Side-chain replacements in a nanobody against an NRDE family protein

The target is an NRDE family protein from Bacteroidota, possibly a single domain of it.

Target sequence: MCTVSFYQDHEKVIITSNRDEKIHRPLAEMPQFENLNGKKIAFPKDPQAGGTWFAVDEYGAAFVLLNGAATPHTPSPPYRKSRGLILLDLASATDFEEAWYQIDLNQIEPFTVIVFQKNKLLENRWNGREKTCVNLDPFSPTIWSSSTLYAPEIIQQRKEWFHDFLNQNQYNLEAKKLIDFHTTTQRNDTENGLIIKRNNLTQTKNVTQFVYHSTEFTLLHLDLINGKREALTHSML

The site combines loops, one face of a helix and a small part of a strand. The binder facing it is a 115-residue nanobody (VHH).

Starting design: QVQLQESGGGLVQPGGSLRLSCAASGSVSSIYLTGWYRQPPGKQREWVATIYRFGGTNYADSVKGRFAISRDNAKNTVYLQMNDLKPEDTAVYYCNAEMFGSESWGQGTQVTVSS

The predicted pose of the binder on its target:
Amino acid sequence: MCTVSFYQDHEKVIITSNRDEKIHRPLAEMPQFENLNGKKIAFPKDPQAGGTWFAVDEYGAAFVLLNGAATPHTPSPPYRKSRGLILLDLASATDFEEAWYQIDLNQIEPFTVIVFQKNKLLENRWNGREKTCVNLDPFSPTIWSSSTLYAPEIIQQRKEWFHDFLNQNQYNLEAKKLIDFHTTTQRNDTENGLIIKRNNLTQTKNVTQFVYHSTEFTLLHLDLINGKREALTHSML
Amino acid sequence: QVQLQESGGGLVQPGGSLRLSCAASGSVSSIYLTGWYRQPPGKQREWVATIYRFGGTNYADSVKGRFAISRDNAKNTVYLQMNDLKPEDTAVYYCNAEMFGSESWGQGTQVTVSS
């Protein structure tokens, strides 16, 4: 989970994620609700590990995983538990902030979790030694890129592309415009554009988008390999 | 609720082998992974090995190539085969099962590697 953008205005919240993954990894299963720890959670499922990178609970809280913390790390396998299962542990907890404080991340690979819950936007990182939690302004649109796939200068360049996109739209976005940004920006740059294909190793496999409006949300999953798309709609009334 | 019961610990000479068992009962279908941990004398508990519900395994570097974790789904039992045992493998070994929102631990089984 290598690119995440967050946008909120007075009407809606939009979170969009590109998943870059090894070519041989099986395609994700389309999102559906599962009952985890007494809580209904919708997510695209990684059939290999049984986890996810993008989870939404029945109350409209969203939990989105990126590989890596703020800075690059050298992989030091083995790790005792996959980050995709860590995400589901956190998403299925009653209170995310308490679960984040309590969770033991020893021997877990570094990661970032973007959380939108109770009108708060939280950036949570595990760097292999310590956890951080930063409360961000949800009305300041943000983009994240995985530190394990993109060099610091490329991460900064992607922020500049996002900033230009926001300005061109006068900070007034619809869900489709963000899908277009995530699928077309720097299309010819297969190494560092929003859609990547790096030889026979890694490629962007799907785009997942959460849209919260009023008392309902949609979770869209677009599989870029087979061209299939599904949307799940949930009303909190 | 999941209840775990370890067995198979004991005294063994260096270079020997033991097989630990972790039998699970109760709501076993809710388990998404099972792990082995150990607590050496006077040290903190440390992770040894993991097996996922879907079959993937991982090992700590200190045991890789010597230990093997496996599962018998018919018996709801996870095993730890320990080969080429060394004095530093002496510890209480604990089984852990993880469910979303909770976990269960066994009572532990002593492994002593001594001449």

Residues are numbered sequentially along each chain, not by an antibody scheme. On the target, the site includes the loop stretches P47 to G50 and P77 to S82, loop residues N37 and Q107, helix residues L85, L88, D89 and S92, and strand residue L36. All structures and outcomes here are computed predictions, with no affinity measurements behind them. Each step makes a replacement in the working design, meaning the best so far, and is judged against it.

Step 1. Q: Y32F removes a hydroxyl from the binder's CDR1, where Y32 hydrogen-bonds to target K81 and D89 and rests against K81 and L85. How does it rate as a change to predicted binding? A: Very harmful, most likely. No reliable bound arrangement emerges, and Y32 stays. Phenylalanine keeps the ring, so the hydroxyl's hydrogen bonds are probably what the variant is missing.

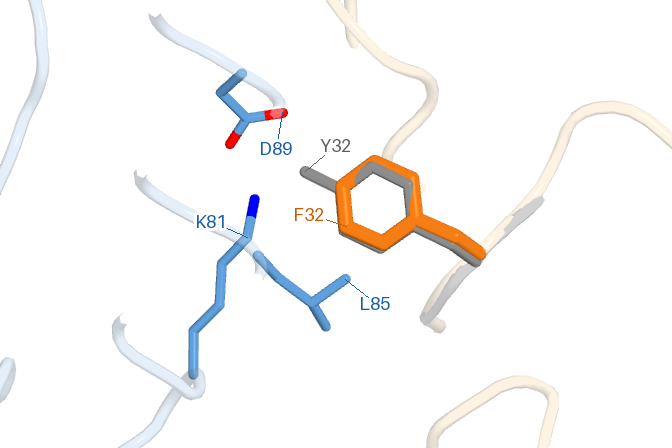
Y32F is shown with the old side chain in gray, the new one in orange, and target K81, L85 and D89 in blue. Throughout, dashed lines are the polar contacts of just the one model drawn; a bond that most other predictions lack is treated as absent in the text.

Step 2. Q: F54E puts an acid in CDR2, where the binder's F54 lies against target A49 and G50. Does it reduce the predicted affinity? A: No, predicted affinity seems to increase, and F54E enters the working design. E54 touches the same residues, while binder Y52 stops packing against target K81. These contacts do not explain the gain, though a polar side chain may suit a spot where small loop residues offer a ring little cover.

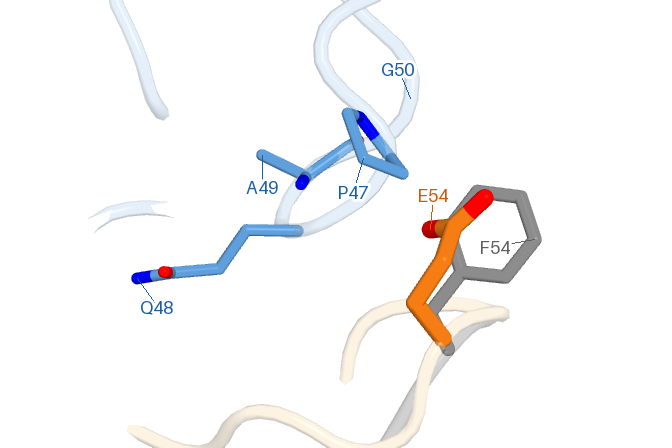
F54E is shown beside target P47, Q48, A49 and G50.

Step 3. Q: E98I removes a charge from CDR3. Binder E98 lies against target K81 and forms a salt bridge with it, but also sits near the like-charged target D89. Is modelled binding preserved in the variant? A: No, it is predicted to be greatly reduced, so E98 stays. The variant cannot be placed on the target with confidence. The salt bridge apparently outweighs any repulsion from the neighbouring acid.

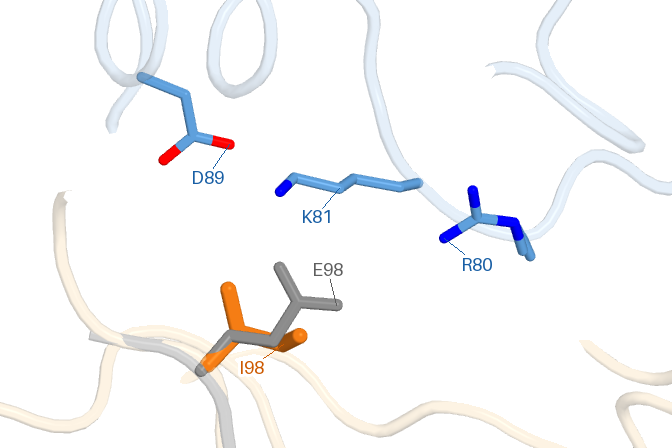
E98I is overlaid on the earlier design's pose, with target R80, K81 and D89.

Step 4. Q: T50H introduces a ring in CDR2, where binder T50 hydrogen-bonds to the backbone of target R80. Should the variant be considered a downgrade from the working design? A: Yes, a large predicted downgrade, and T50 is retained. No trustworthy contacts are available for H50. Histidine can form hydrogen bonds, but it is probably too bulky to reproduce threonine's close approach to the backbone.

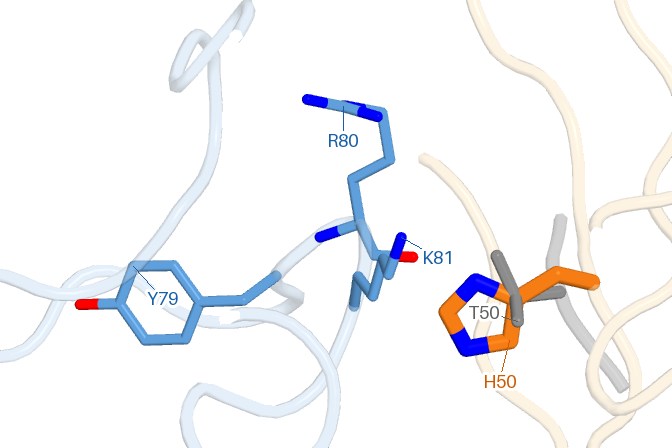
T50H is shown with target Y79, R80 and K81.

Step 5. Q: L33Y enlarges a binder CDR1 residue that leans on target K81. Could you say whether the binder is expected to attach better afterwards? A: No, it is expected to attach far less well, and L33 stays. The modelled complex becomes uncertain. Leucine plausibly fits along the hydrocarbon part of the lysine, where a longer, rigid ring may crowd it.

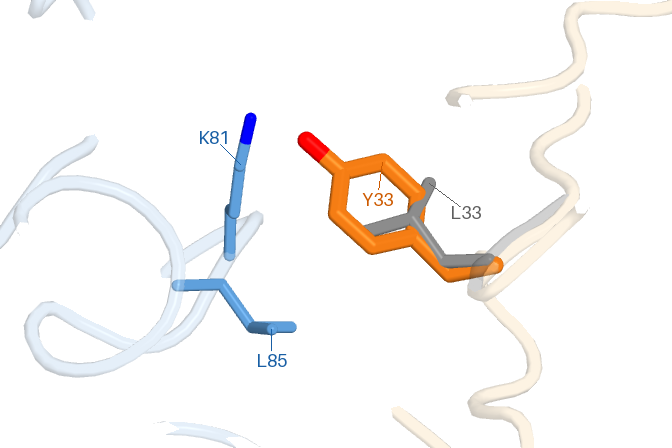
L33Y is overlaid on the earlier design's pose, with target K81 and L85.

Step 6. Q: F100A trims a CDR3 side chain to a methyl group. Binder F100 nestles against target L36, L85, L88 and D89. How does this replacement rate for predicted binding? A: Strongly harmful, most likely, so F100 is kept. No convincing binding mode is found. Alanine presumably leaves the target's leucine patch uncovered, giving up the benefit of burying a nonpolar surface.

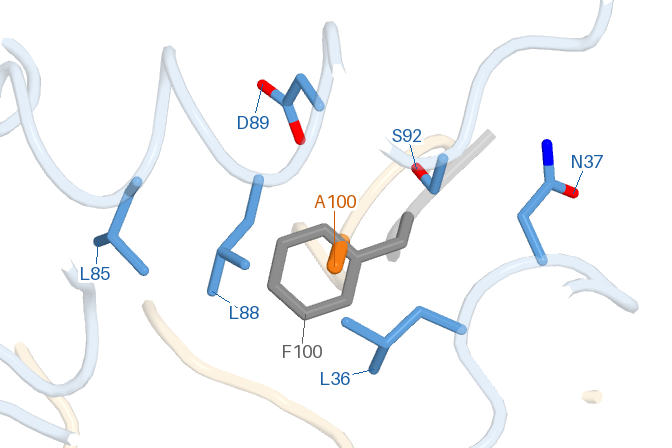
F100A is shown among target L36, N37, L85, L88, D89 and S92.

Step 7. Q: T50E places an acid at the binder's CDR2 position that hydrogen-bonds to the backbone of target R80. Does it reduce the computed affinity? A: Yes, computed affinity seems to fall sharply, and T50 remains. The variant's position on the target is unresolved. Glutamate and histidine differ in chemistry, but both are larger than threonine and lack its hydroxyl, which suggests a need for a short hydrogen-bonding side chain.

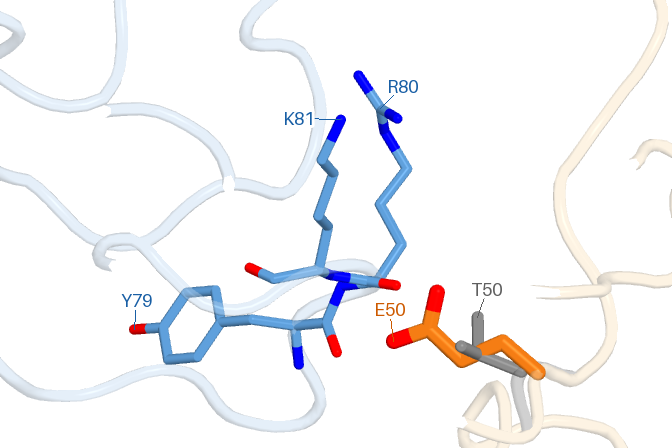
T50E is overlaid on the earlier design's pose, with target Y79, R80 and K81.

Step 8. Q: L33F puts a purely nonpolar ring in place of the binder's CDR1 leucine, which contacts target K81. Is predicted binding preserved? A: No, it is much reduced in the prediction, and the working design keeps L33. The ring's contacts cannot be assigned reliably. Since tyrosine fares similarly, aromatic size or shape is a likelier cause than tyrosine's hydroxyl.

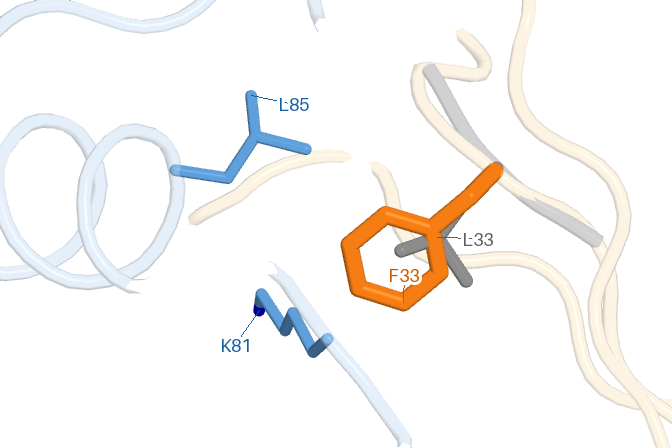
L33F is overlaid on the earlier design's pose, with target K81 and L85.

Step 9. Q: F100M substitutes a flexible chain for the binder's CDR3 ring, which meets target L36, L85, L88 and D89. Should this count as a downgrade from the working design? A: Yes, a steep computed downgrade, so F100 stays. No dependable complex results. Methionine is hydrophobic and fairly large, but it may lack the broad, rigid face needed to cover these leucines.

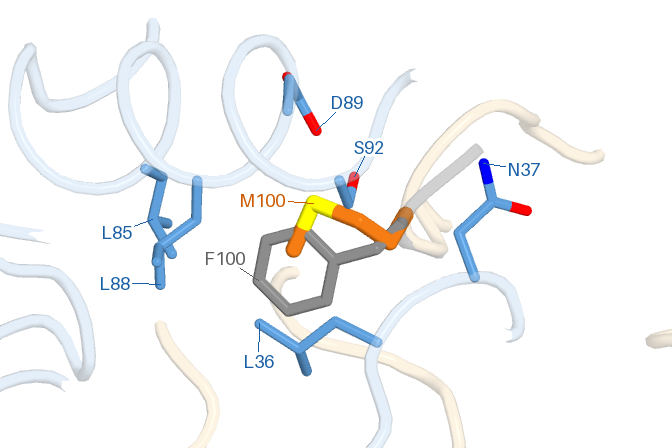
F100M is shown among target L36, N37, L85, L88, D89 and S92.

Step 10. Q: Y52F takes a hydroxyl from CDR2, where binder Y52 hydrogen-bonds to the backbone of target S82 and presses against S82 and L85. Is the binder predicted to attach better than before? A: No, it is predicted to attach much less well, and Y52 is retained. The variant has no well-defined placement. With the ring unchanged, the lost backbone hydrogen bond is the likely cause.

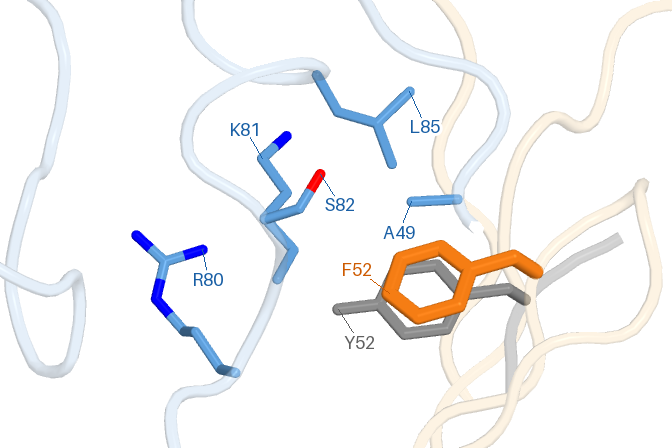
Y52F is shown with target A49, R80, K81, S82 and L85.

Step 11. Q: F100L puts a branched aliphatic side chain in CDR3, where binder F100 covers target L36, L85, L88 and D89. How does it rate as a change to modelled binding? A: Very harmful, most likely, and F100 stays. The bound geometry is too uncertain to interpret. Alanine, methionine and leucine all fall short, suggesting that the patch needs phenylalanine's size and flat shape as well as its nonpolar character.

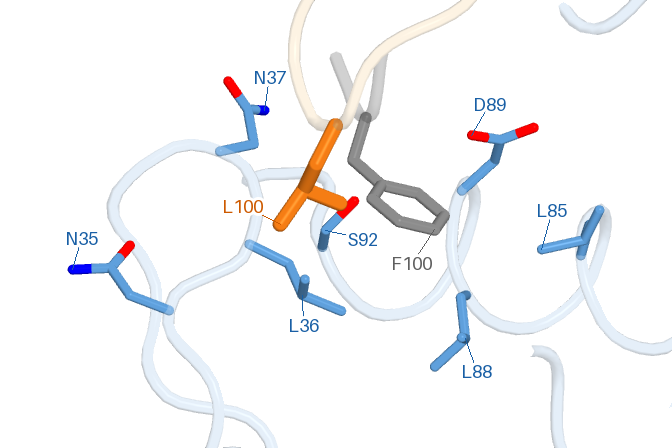
F100L is overlaid on the earlier design's pose, with target residues including L36, L85, L88 and D89.

Step 12. Q: Y59F removes the hydroxyl from a binder CDR2 residue that only grazes target P78. Does it reduce the predicted affinity? A: No, predicted affinity seems to rise, and Y59F joins F54E in the working design. F59 still just brushes target P78, so the contacts leave the gain unexplained. Unlike binder Y32 and Y52, this tyrosine has no hydrogen bond to the target to lose, which may be why its hydroxyl is dispensable.

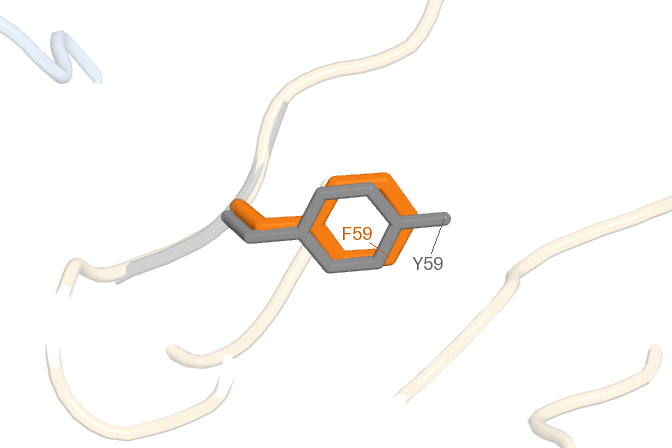
Y59F is shown with no target residue close enough to be drawn.

Step 13. Q: N58V makes a CDR2 position nonpolar, where binder N58 hydrogen-bonds to the backbone of target Y79. Is modelled binding preserved in the variant? A: Preserved and greatly improved, by prediction, so N58V is carried forward. V58 gives up the hydrogen bond and settles against target P78, while binder E54 loses contact with target G50. Valine's fit against the proline ring probably offers more than a hydrogen bond that must compete with water.

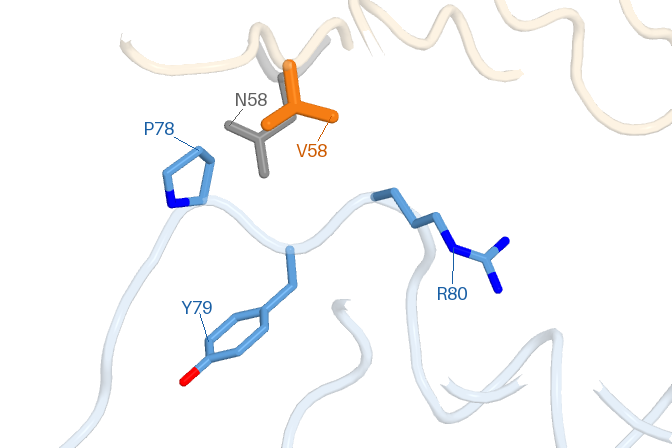
N58V is shown beside target P78, Y79 and R80.

Step 14. Q: G101T adds a side chain in CDR3, where binder G101 makes only glancing contact with target N37 and S92. Is the variant a downgrade from the working design? A: Yes, a major predicted downgrade, and G101 stays. No credible bound structure is available to show why. Threonine may crowd the target, or it may disfavor a backbone shape that glycine allows and so displace the binder's neighbouring F100.

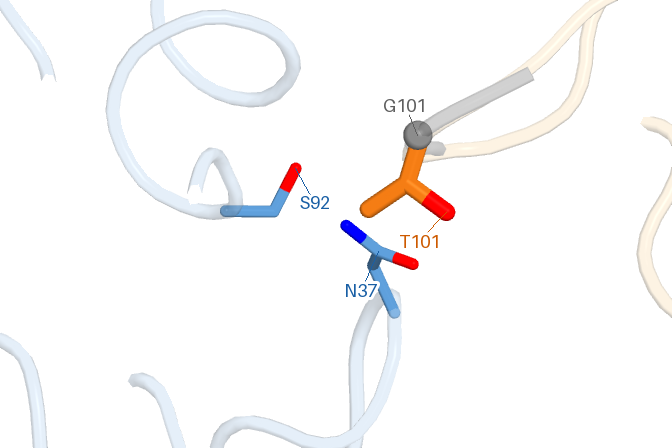
G101T is overlaid on the earlier design's pose, with target N37 and S92.

The best design overall is F54E/N58V/Y59F. It is predicted to bind far better than the starting design, and its interface is modelled with confidence.

Final design: QVQLQESGGGLVQPGGSLRLSCAASGSVSSIYLTGWYRQPPGKQREWVATIYREGGTVFADSVKGRFAISRDNAKNTVYLQMNDLKPEDTAVYYCNAEMFGSESWGQGTQVTVSS

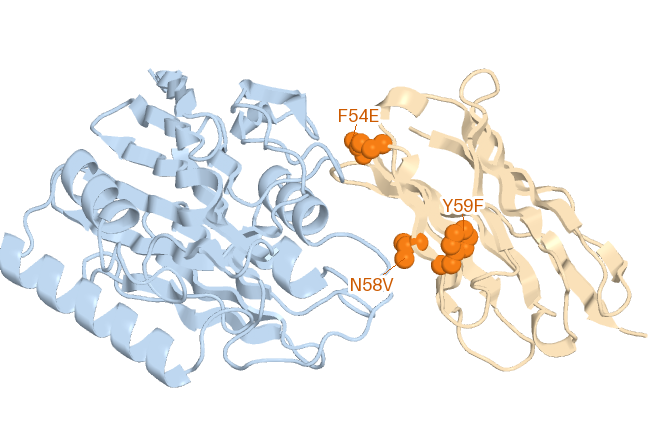
The whole final complex is shown with the target in pale blue, the binder in pale orange and the F54E/N58V/Y59F side chains as orange spheres.

The predictions favor a binder that surrounds target K81 with an acid at position 98, a hydrogen-bonding tyrosine at 32 that also reaches target D89, and a leucine at 33. They favor hydroxyls for the target backbone at R80 and S82, supplied by the binder's short T50 and longer Y52, and a phenylalanine at 100 over target L36, L85 and L88.

Near target P78 they prefer a small nonpolar valine at binder position 58, the largest gain, and phenylalanine over tyrosine at 59. Binder framework residues W47 and D61 also meet that proline, and W47 reaches target R80 and Q107, but neither is tested. Beside target A49, glutamate is preferred to phenylalanine at binder position 54. In the binder, the predictions argue against removing the hydroxyl at 32 or 52, losing the charge at 98, placing aromatic rings at 33, enlarging 50, using smaller nonaromatic side chains at 100, or exchanging G101 for threonine.